# Side-chain swaps in an antibody against a Death-on-curing family protein

The target is a bacterial Death-on-curing family protein.

Target sequence: MSEIVWLTSDLVQAIHAQQLKLFGGPPGLRDEGALESALGRPINRAGSGEPDLAVLTAAYAFGIAKNHPFVDGNKRAALLAFVTFLGLNEIDFFVAEAEAVLMIRGLAADQIDESGFTRWIRDNWPKT

Starting antibody Fv, numbered sequentially along each chain: VH: QVQLQESGPGLVKPSETLSLTCTVSGFSLSDYDVHWVRQAPGKGLEWLGVIDDNGSTTYNTPFTSRLTISVDTSKNQFSLKLSSVTAADTAVYYCAREKTYYFYHWGQGTLVTVSS VL: EIVLTQSPDFQSVTPKEKVTITCRASQSVDFNVHWYQQKPDQSPKLLIKYASFLVSGIPSRFSGSGSGTDFTLTINSLEAEDAATYYCQQSKSDTWTFGQGTKLEIK

A model of the two together, with the target as the first chain:
């Protein structure tokens, strides 16, 4: 059983900063505690016995999209963070970017709940 | 490749039980929700119900007393039973696999005629 | 339960025309509306998912729009092969529903 590779605050902040260079927007954290809470969400679930990477990935997306830790670019940071988490754990997740944006926006607007987002990740899980 | 195939008798007498099987391949029923949808001749699509990967069912309200949906995950088979049928139950019956809130993969459908 | 009402029920159309079909939900379904095409003696075919997302392999003349309660399927420059019945479907509630269908025929 491979050990899960977790996102770090530094990595997520670097990802966020990079996407701002490409797409614009004011930089920086709005709330450092909100970021720490978002990044702790999947770790706490795993610590309570949750083994499913899809559930843990959805927890990252939910945490960042809902907690709004950055001044700007929170939805895109949530998107890039969850895709990066899957990539670090050797899951080659691929969907059209516009579809992923819709799902993140839906999550942020309470149109898709965390369990629905988990299901969406599973439906797009790479075939092995 | 994902495939679904409905099978069962094409003719059922009134008051009897309609019984259909959906045989699937290319995916596991333990991983995906499969739904039943029907279409009376010349009419629109009517959603009947779903069984989830945990075996929990949800039925469309008019059918709650007559409909039973079940699954045998070890055989990748998915079944429908509709009791006390009438001519109004004459339809093409489809099974369809859900991908997050929509149907991309459908069976070919099987016509069931209720006639004496 | 959520009722989907399509308009029109039927339309006779000329090739190359723009065709618009509407779907109105009895209560908000957010973006959880999907559009299907069905030709005689065939299974339904998914065209649009999540109100506006064109499915891979579907011609770009098809598009969808809307959110909440009002949704539209548009066919820009109709082709003869588009003669079919079109259905909207919602998946917001536990009990899913389809619109009554819109039949397009070629003049």
């Amino acid at each position: 059983m491979s050990e899960i590779v977790w996102l770090t605050s530094d990595l997520v902040q670097a990802i966020h900063a990079q996407q701002l260079k490409l797409f614009g927007g004011p930089p920086g954290l709005r709330d450092e505690g909100a970021l720490e809470s978002a990044l702790g969400r999947p770790i706490n679930r795993a610590g309570s016995g949750e083994p499913d990477l899809a559930v843990l990935t959805a927890a990252y997306a939910f945490g960042i999209a809902k907690n709004h830790p950055f001044v700007d670019g929170n939805k895109r940071a949530a998107l890039l963070a969850f895709v990066t988490f899957l990539g670090l754990n050797e899951i080659d997740f691929f969907v059209a970017e516009a579809e992923a944006v819709l799902m993140i926006r839906g999550l942020a607007a309470d149109q898709i709940d965390e369990s629905g987002f988990t299901r969406w990740i599973r439906d797009n899980w790479p075939k092995t | 490749q994902v495939q679904l195939q409905e099978s069962g008798p094409g003719l059922v007498k009134p008051s009897e039980t309609l019984s259909l099987t959906c045989t699937v391949s290319g995916f596991s029923l333990s991983d995906y929700d499969v739904h039943w949808v029907r279409q009376a001749p010349g009419k629109g699509l009517e959603w009947l119900g779903v069984i989830d990967d945990n075996g929990s069912t949800t039925y469309n309200t008019p059918f709650t007393s007559r409909l039973t949906i079940s699954v045998d995950t070890s055989k990748n088979q998915f079944s429908l039973k509709l009791s006390s049928v009438t001519a109004a139950d004459t339809a093409v019956y489809y099974c369809a696999r859900e991908k997050t809130y929509y149907f991309y993969h459908w069976g070919q459908g099987t016509l069931v005629t209720v006639s004496s | 339960e959520i009722v989907l009402t399509q308009s029109p029920d039927f339309q006779s159309v000329t090739p190359k025309e723009k065709v618009t079909i509407t779907c109105r939900a009895s209560q908000s379904v957010d973006f959880n509306v999907h559009w299907y095409q069905q030709k005689p003696d065939q299974s339904p075919k998914l065209l649009i998912k999540y109100a506006s997302f064109l499915v891979s392999g579907i011609p770009s003349r098809f598009s969808g729009s809307g959110s909440g309660t009002d949704f539209t399927l548009t066919i820009n420059s109709l082709e003869a092969e588009d003669a079919a019945t079109y259905y909207c479907q919602q998946s917001k509630s536990d009990t899913w529903t389809f619109g009554q269908g819109t039949k397009l025929e070629i003049k």

Every structure here, and the effect of every swap, is inferred from computational prediction rather than measured.

## 1. Y to H at heavy position 101

Heavy Y101, in CDR-H3, rests against target I112. For the binder carrying H here, predicted association is strongly disfavored relative to the parent sequence, the best design so far. The candidate cannot be placed reliably on the target and is dropped. A smaller, more polar ring probably suits the hydrophobic isoleucine less well.

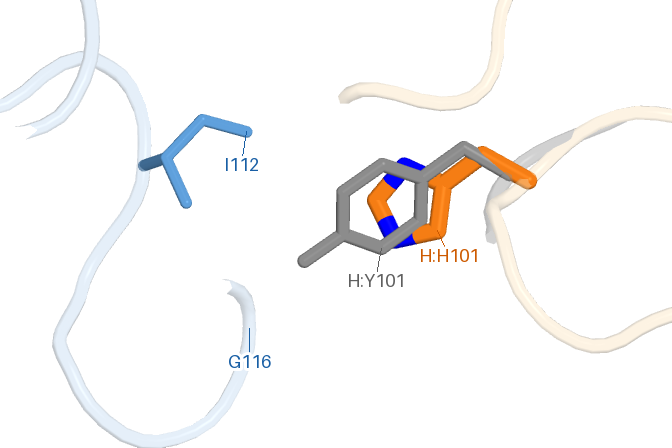
Y (gray) to H (orange) at heavy position 101, overlaid on the parent pose, with target I112 and G116 (blue). Each close-up shows one of several predicted models, with close polar atoms joined by dashes; the text follows the consensus of the predictions, so the two can differ.

## 2. K to R at light position 49

Light K49, a framework residue, forms a salt bridge with target E99. With R, the modelled hold on the target loosens sharply, so K stays. No dependable binding geometry emerges. Since the charge is preserved, the bulkier guanidinium group may be what fits poorly.

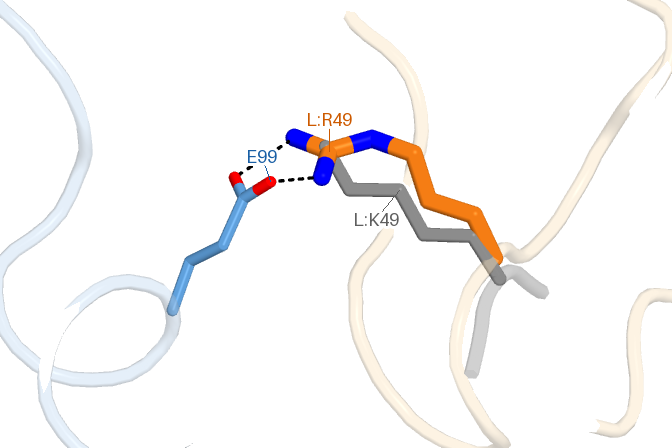
K to R at light position 49, with target E99.

## 3. F to G at light position 31

Light F31, in CDR-L1, lies against target L102, Q111 and I112. The G variant is predicted to leave the binder far less able to bind, and is set aside. Its placement is uncertain, but glycine presumably uncovers this largely nonpolar patch and may make the loop more flexible.

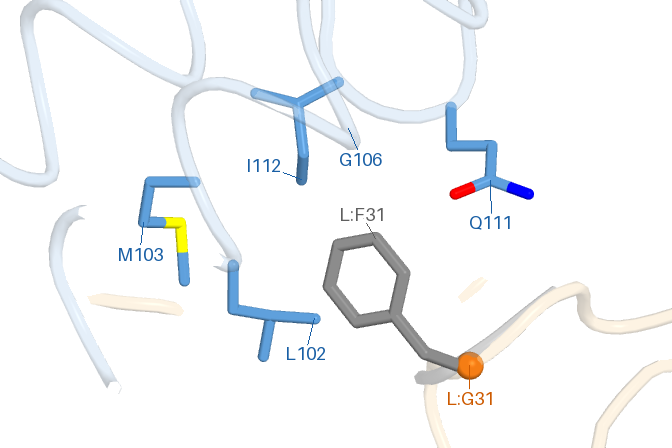
F to G at light position 31, overlaid on the parent pose near target L102, Q111 and I112.

## 4. K to Y at heavy position 99, F to V at light position 31, F to Y at light position 53

Heavy K99 contacts target D123, light F31 covers target L102, Q111 and I112, and light F53 meets target A98, E99 and L102. This candidate is expected to lose much of its affinity, and none of its swaps is kept. It has no trustworthy pose. Reduced nonpolar coverage is plausible, though no single swap can be blamed.

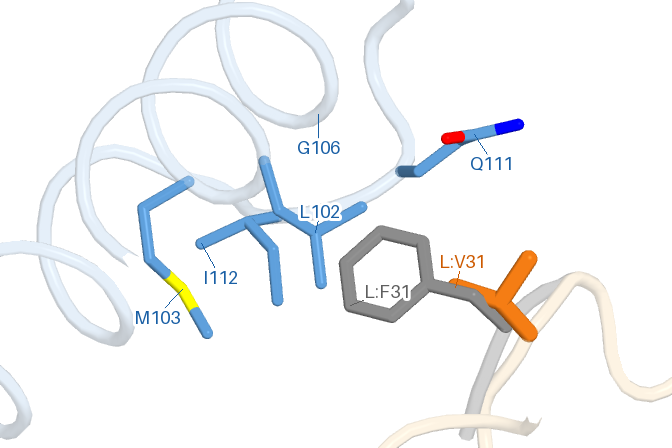
F to V at light position 31, overlaid on the parent pose near target L102, Q111 and I112.

## 5. Y to V at heavy position 101

Heavy Y101 sets its ring against target I112. The computed grip of the V variant loosens greatly, and Y remains. No clear pose results. Valine is nonpolar but short, which suggests that this site needs reach as well as hydrophobicity.

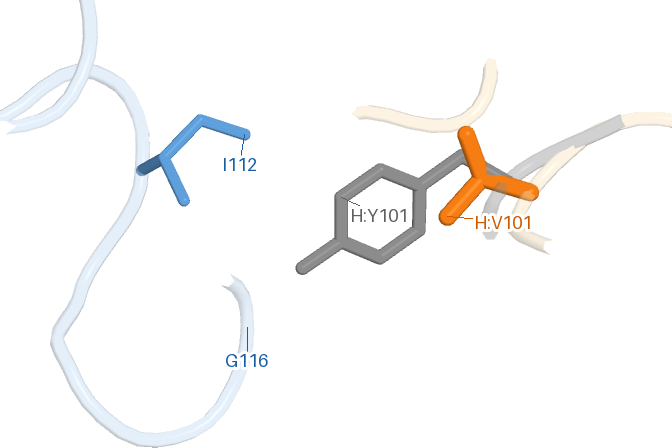
Y to V at heavy position 101, overlaid on the parent pose near target I112 and G116.

## 6. F to L at light position 53

Light F53, in CDR-L2, sits on the helical target residues A98, E99 and L102. For the binder carrying L, predicted association is strongly favored, and this becomes the parent sequence. Light L53 touches the same residues, while elsewhere heavy Y32 gains a hydrogen bond to target K127. Leucine may fit the helix more comfortably than a rigid ring, letting the antibody settle differently.

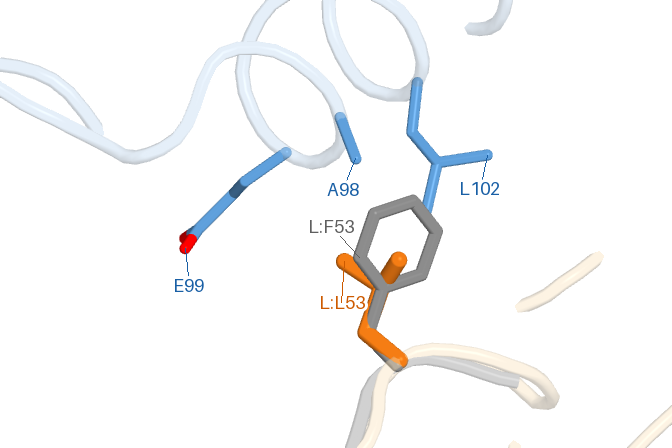
F to L at light position 53, with target A98, E99 and L102.

## 7. D to H at heavy position 31, Y to T at heavy position 101, K to N at light position 49

Heavy D31 grazes target D123, heavy Y101 meets target I112, and light K49 pairs with target E99. With these swaps, the predicted hold loosens drastically, so the parent sequence stands. The new contacts cannot be read with confidence. Losing both an aromatic ring and a bridging charge probably matters, but the effects cannot be separated.

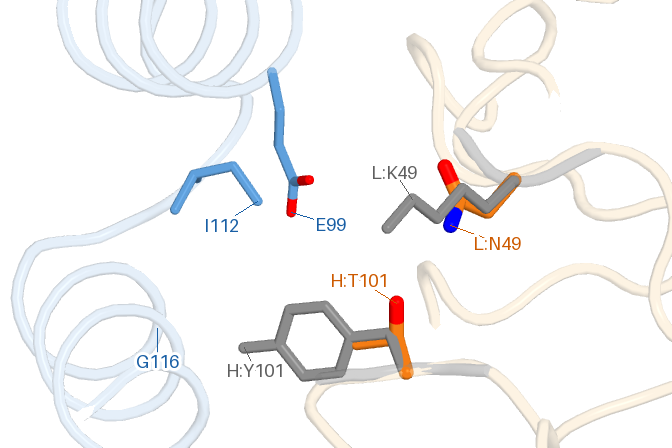
Y to T at heavy position 101 and K to N at light position 49, overlaid on the parent pose near target E99, I112 and G116.

## 8. K to R at heavy position 99

Heavy K99, in CDR-H3, lies along target D123. The R variant is modelled as far less able to bind and is discarded. It finds no convincing orientation. Positive charge near an aspartate seems insufficient, and lysine's slimmer shape may matter.

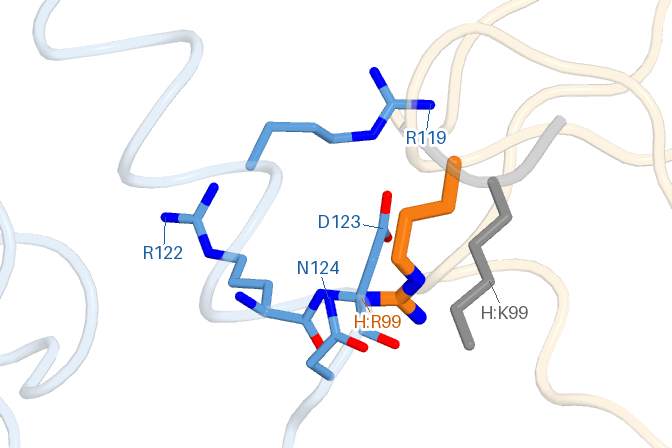
K to R at heavy position 99, overlaid on the parent pose near target R119, R122, D123 and N124.

## 9. Y to I at light position 50

Light Y50, in CDR-L2, covers target L102 and M103. The I variant is expected to suffer a large loss of affinity, so Y stays. Its pose is unresolved. A short, branched side chain probably cannot span these hydrophobic residues as a flat ring does.

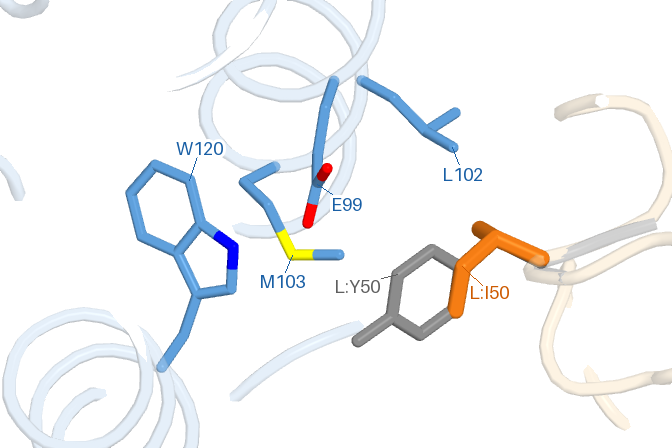
Y to I at light position 50, overlaid on the parent pose near target E99, L102, M103 and W120.

## 10. E to Y at heavy position 98

Heavy E98, in CDR-H3, makes a salt bridge with target R119. The predicted grip of the Y variant loosens severely, and E is retained. Heavy Y98 makes no lasting target contact, and the hydrogen bond from heavy Y32 to target K127 disappears. Removing a charge partner of the arginine is a likely cause.

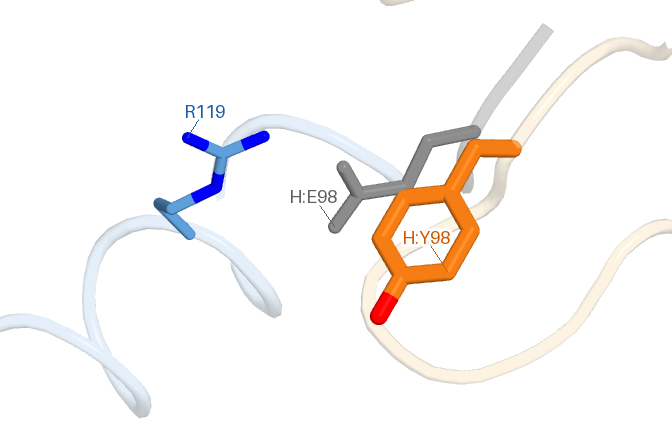
E to Y at heavy position 98, with target R119.

## 11. N to H at light position 32

Light N32, in CDR-L1, only brushes target Q111. For the binder carrying H, computed association is favored, making this the parent sequence. Light H32 hydrogen bonds to the backbone of target Q111, although heavy Y32 loses its bond to target K127. Histidine's slightly longer reach probably helps anchor this target loop.

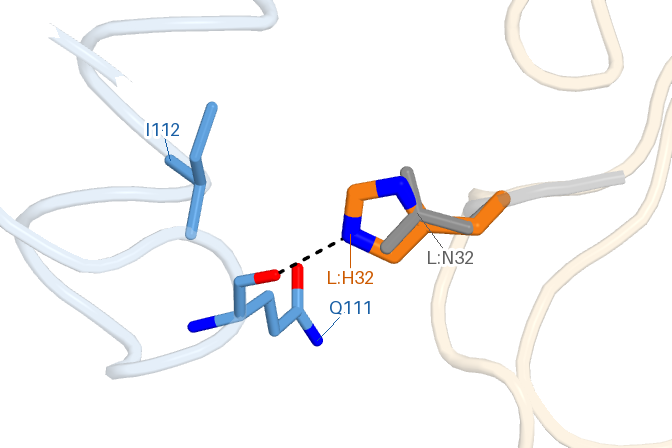
N to H at light position 32, with target Q111 and I112.

## 12. D to S at heavy position 31

Heavy D31, in CDR-H1, now has no persistent target contact. With S, the modelled hold is essentially unchanged, and the parent sequence stays. Heavy S31 just grazes target R119, apparently too lightly to matter.

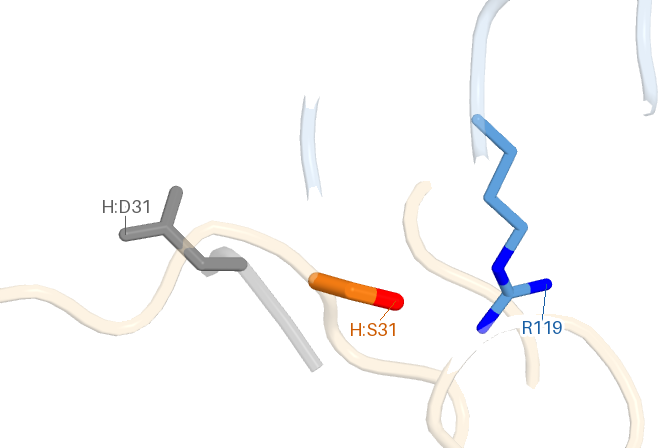
D to S at heavy position 31, with target R119.

## 13. D to S at heavy position 31, Y to W at heavy position 32, Y to D at heavy position 104

Heavy Y32 skims target D123, while heavy D31 and Y104 lack stable target contacts. This candidate is predicted to be better able to bind, and all its swaps enter the parent sequence.

Heavy W32 presses against target D123, heavy S31 brushes target R119, and heavy D104 has no regular partner on the target. Heavy K99 also gains a hydrogen bond to target N124, and heavy Y101 reaches target G116. The serine was neutral alone, so the larger tryptophan ring is a plausible contributor, but an indirect effect of heavy D104 cannot be excluded.

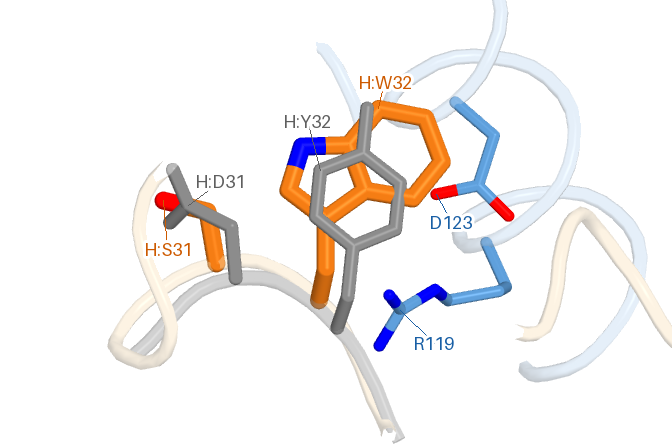
Y to W at heavy position 32 and D to S at heavy position 31, with target R119 and D123.

## 14. Y to R at heavy position 101

Heavy Y101 now lies across target I112 and G116. The R variant is expected to lose affinity and is not kept. Heavy R101 holds no consistent target contact. Together with the H, V and T candidates, this suggests that length alone cannot replace a broad, uncharged ring.

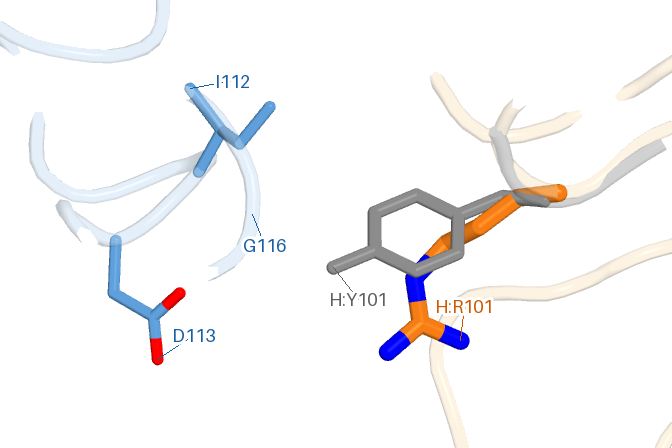
Y to R at heavy position 101, with target I112, D113 and G116.

## 15. S to A at heavy position 31

Heavy S31 makes only glancing contact with target R119. The predicted grip of the A variant neither tightens nor loosens appreciably, so S remains. Heavy A31 hydrogen bonds to target R119 through its backbone. The contacts do not explain why this brings no gain.

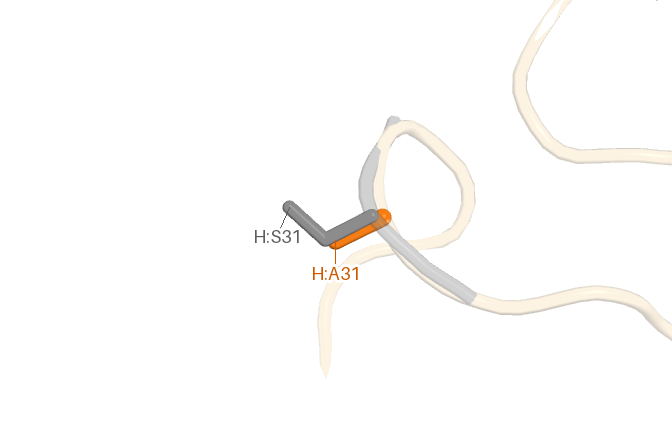
S to A at heavy position 31, with no target residue close enough to draw.

## What this target wants from a binder

Candidate 13 is the best design, with predicted binding far better than that of the start. It carries heavy S31, W32 and D104, and light H32 and L53.

Final sequence: VH: QVQLQESGPGLVKPSETLSLTCTVSGFSLSSWDVHWVRQAPGKGLEWLGVIDDNGSTTYNTPFTSRLTISVDTSKNQFSLKLSSVTAADTAVYYCAREKTYYFDHWGQGTLVTVSS VL: EIVLTQSPDFQSVTPKEKVTITCRASQSVDFHVHWYQQKPDQSPKLLIKYASLLVSGIPSRFSGSGSGTDFTLTINSLEAEDAATYYCQQSKSDTWTFGQGTKLEIK

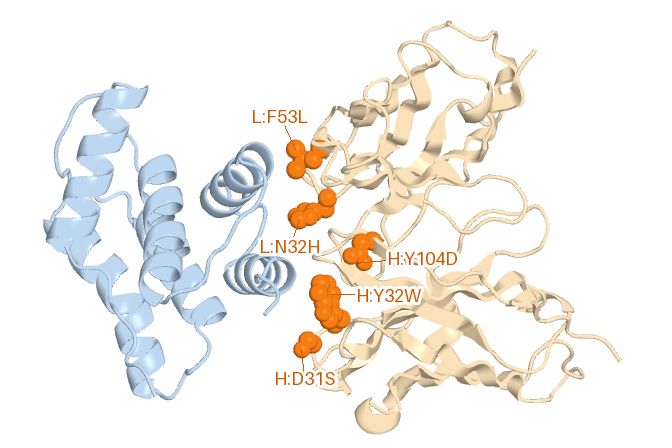
The final complex, with the target pale blue, the binder pale orange and side chains that differ from the start as orange spheres.

The predictions favor nonpolar side chains matched to the target's shape. They prefer aromatic rings at light F31 and Y50 around target L102, and at heavy Y101 over target I112 and G116. At light position 53, against target A98, E99 and L102, they prefer leucine to phenylalanine.

Among polar contacts, they favor light K49 with target E99, heavy K99 with target D123 and N124, and light H32 with the backbone of target Q111. They also favor glutamate over tyrosine at heavy position 98, although its salt bridge is not evident in the final model. Heavy W32 against target D123 is supported only as part of a combination. Heavy D33 pairs with target R119, heavy T100 engages target W120 and D123, and light D30 meets target Q111, but these positions are untested.

Heavy position 31 tolerates D, S or A. The predictions argue against shrinking or charging the key aromatic side chains, and against treating arginine as a safe substitute for either interface lysine.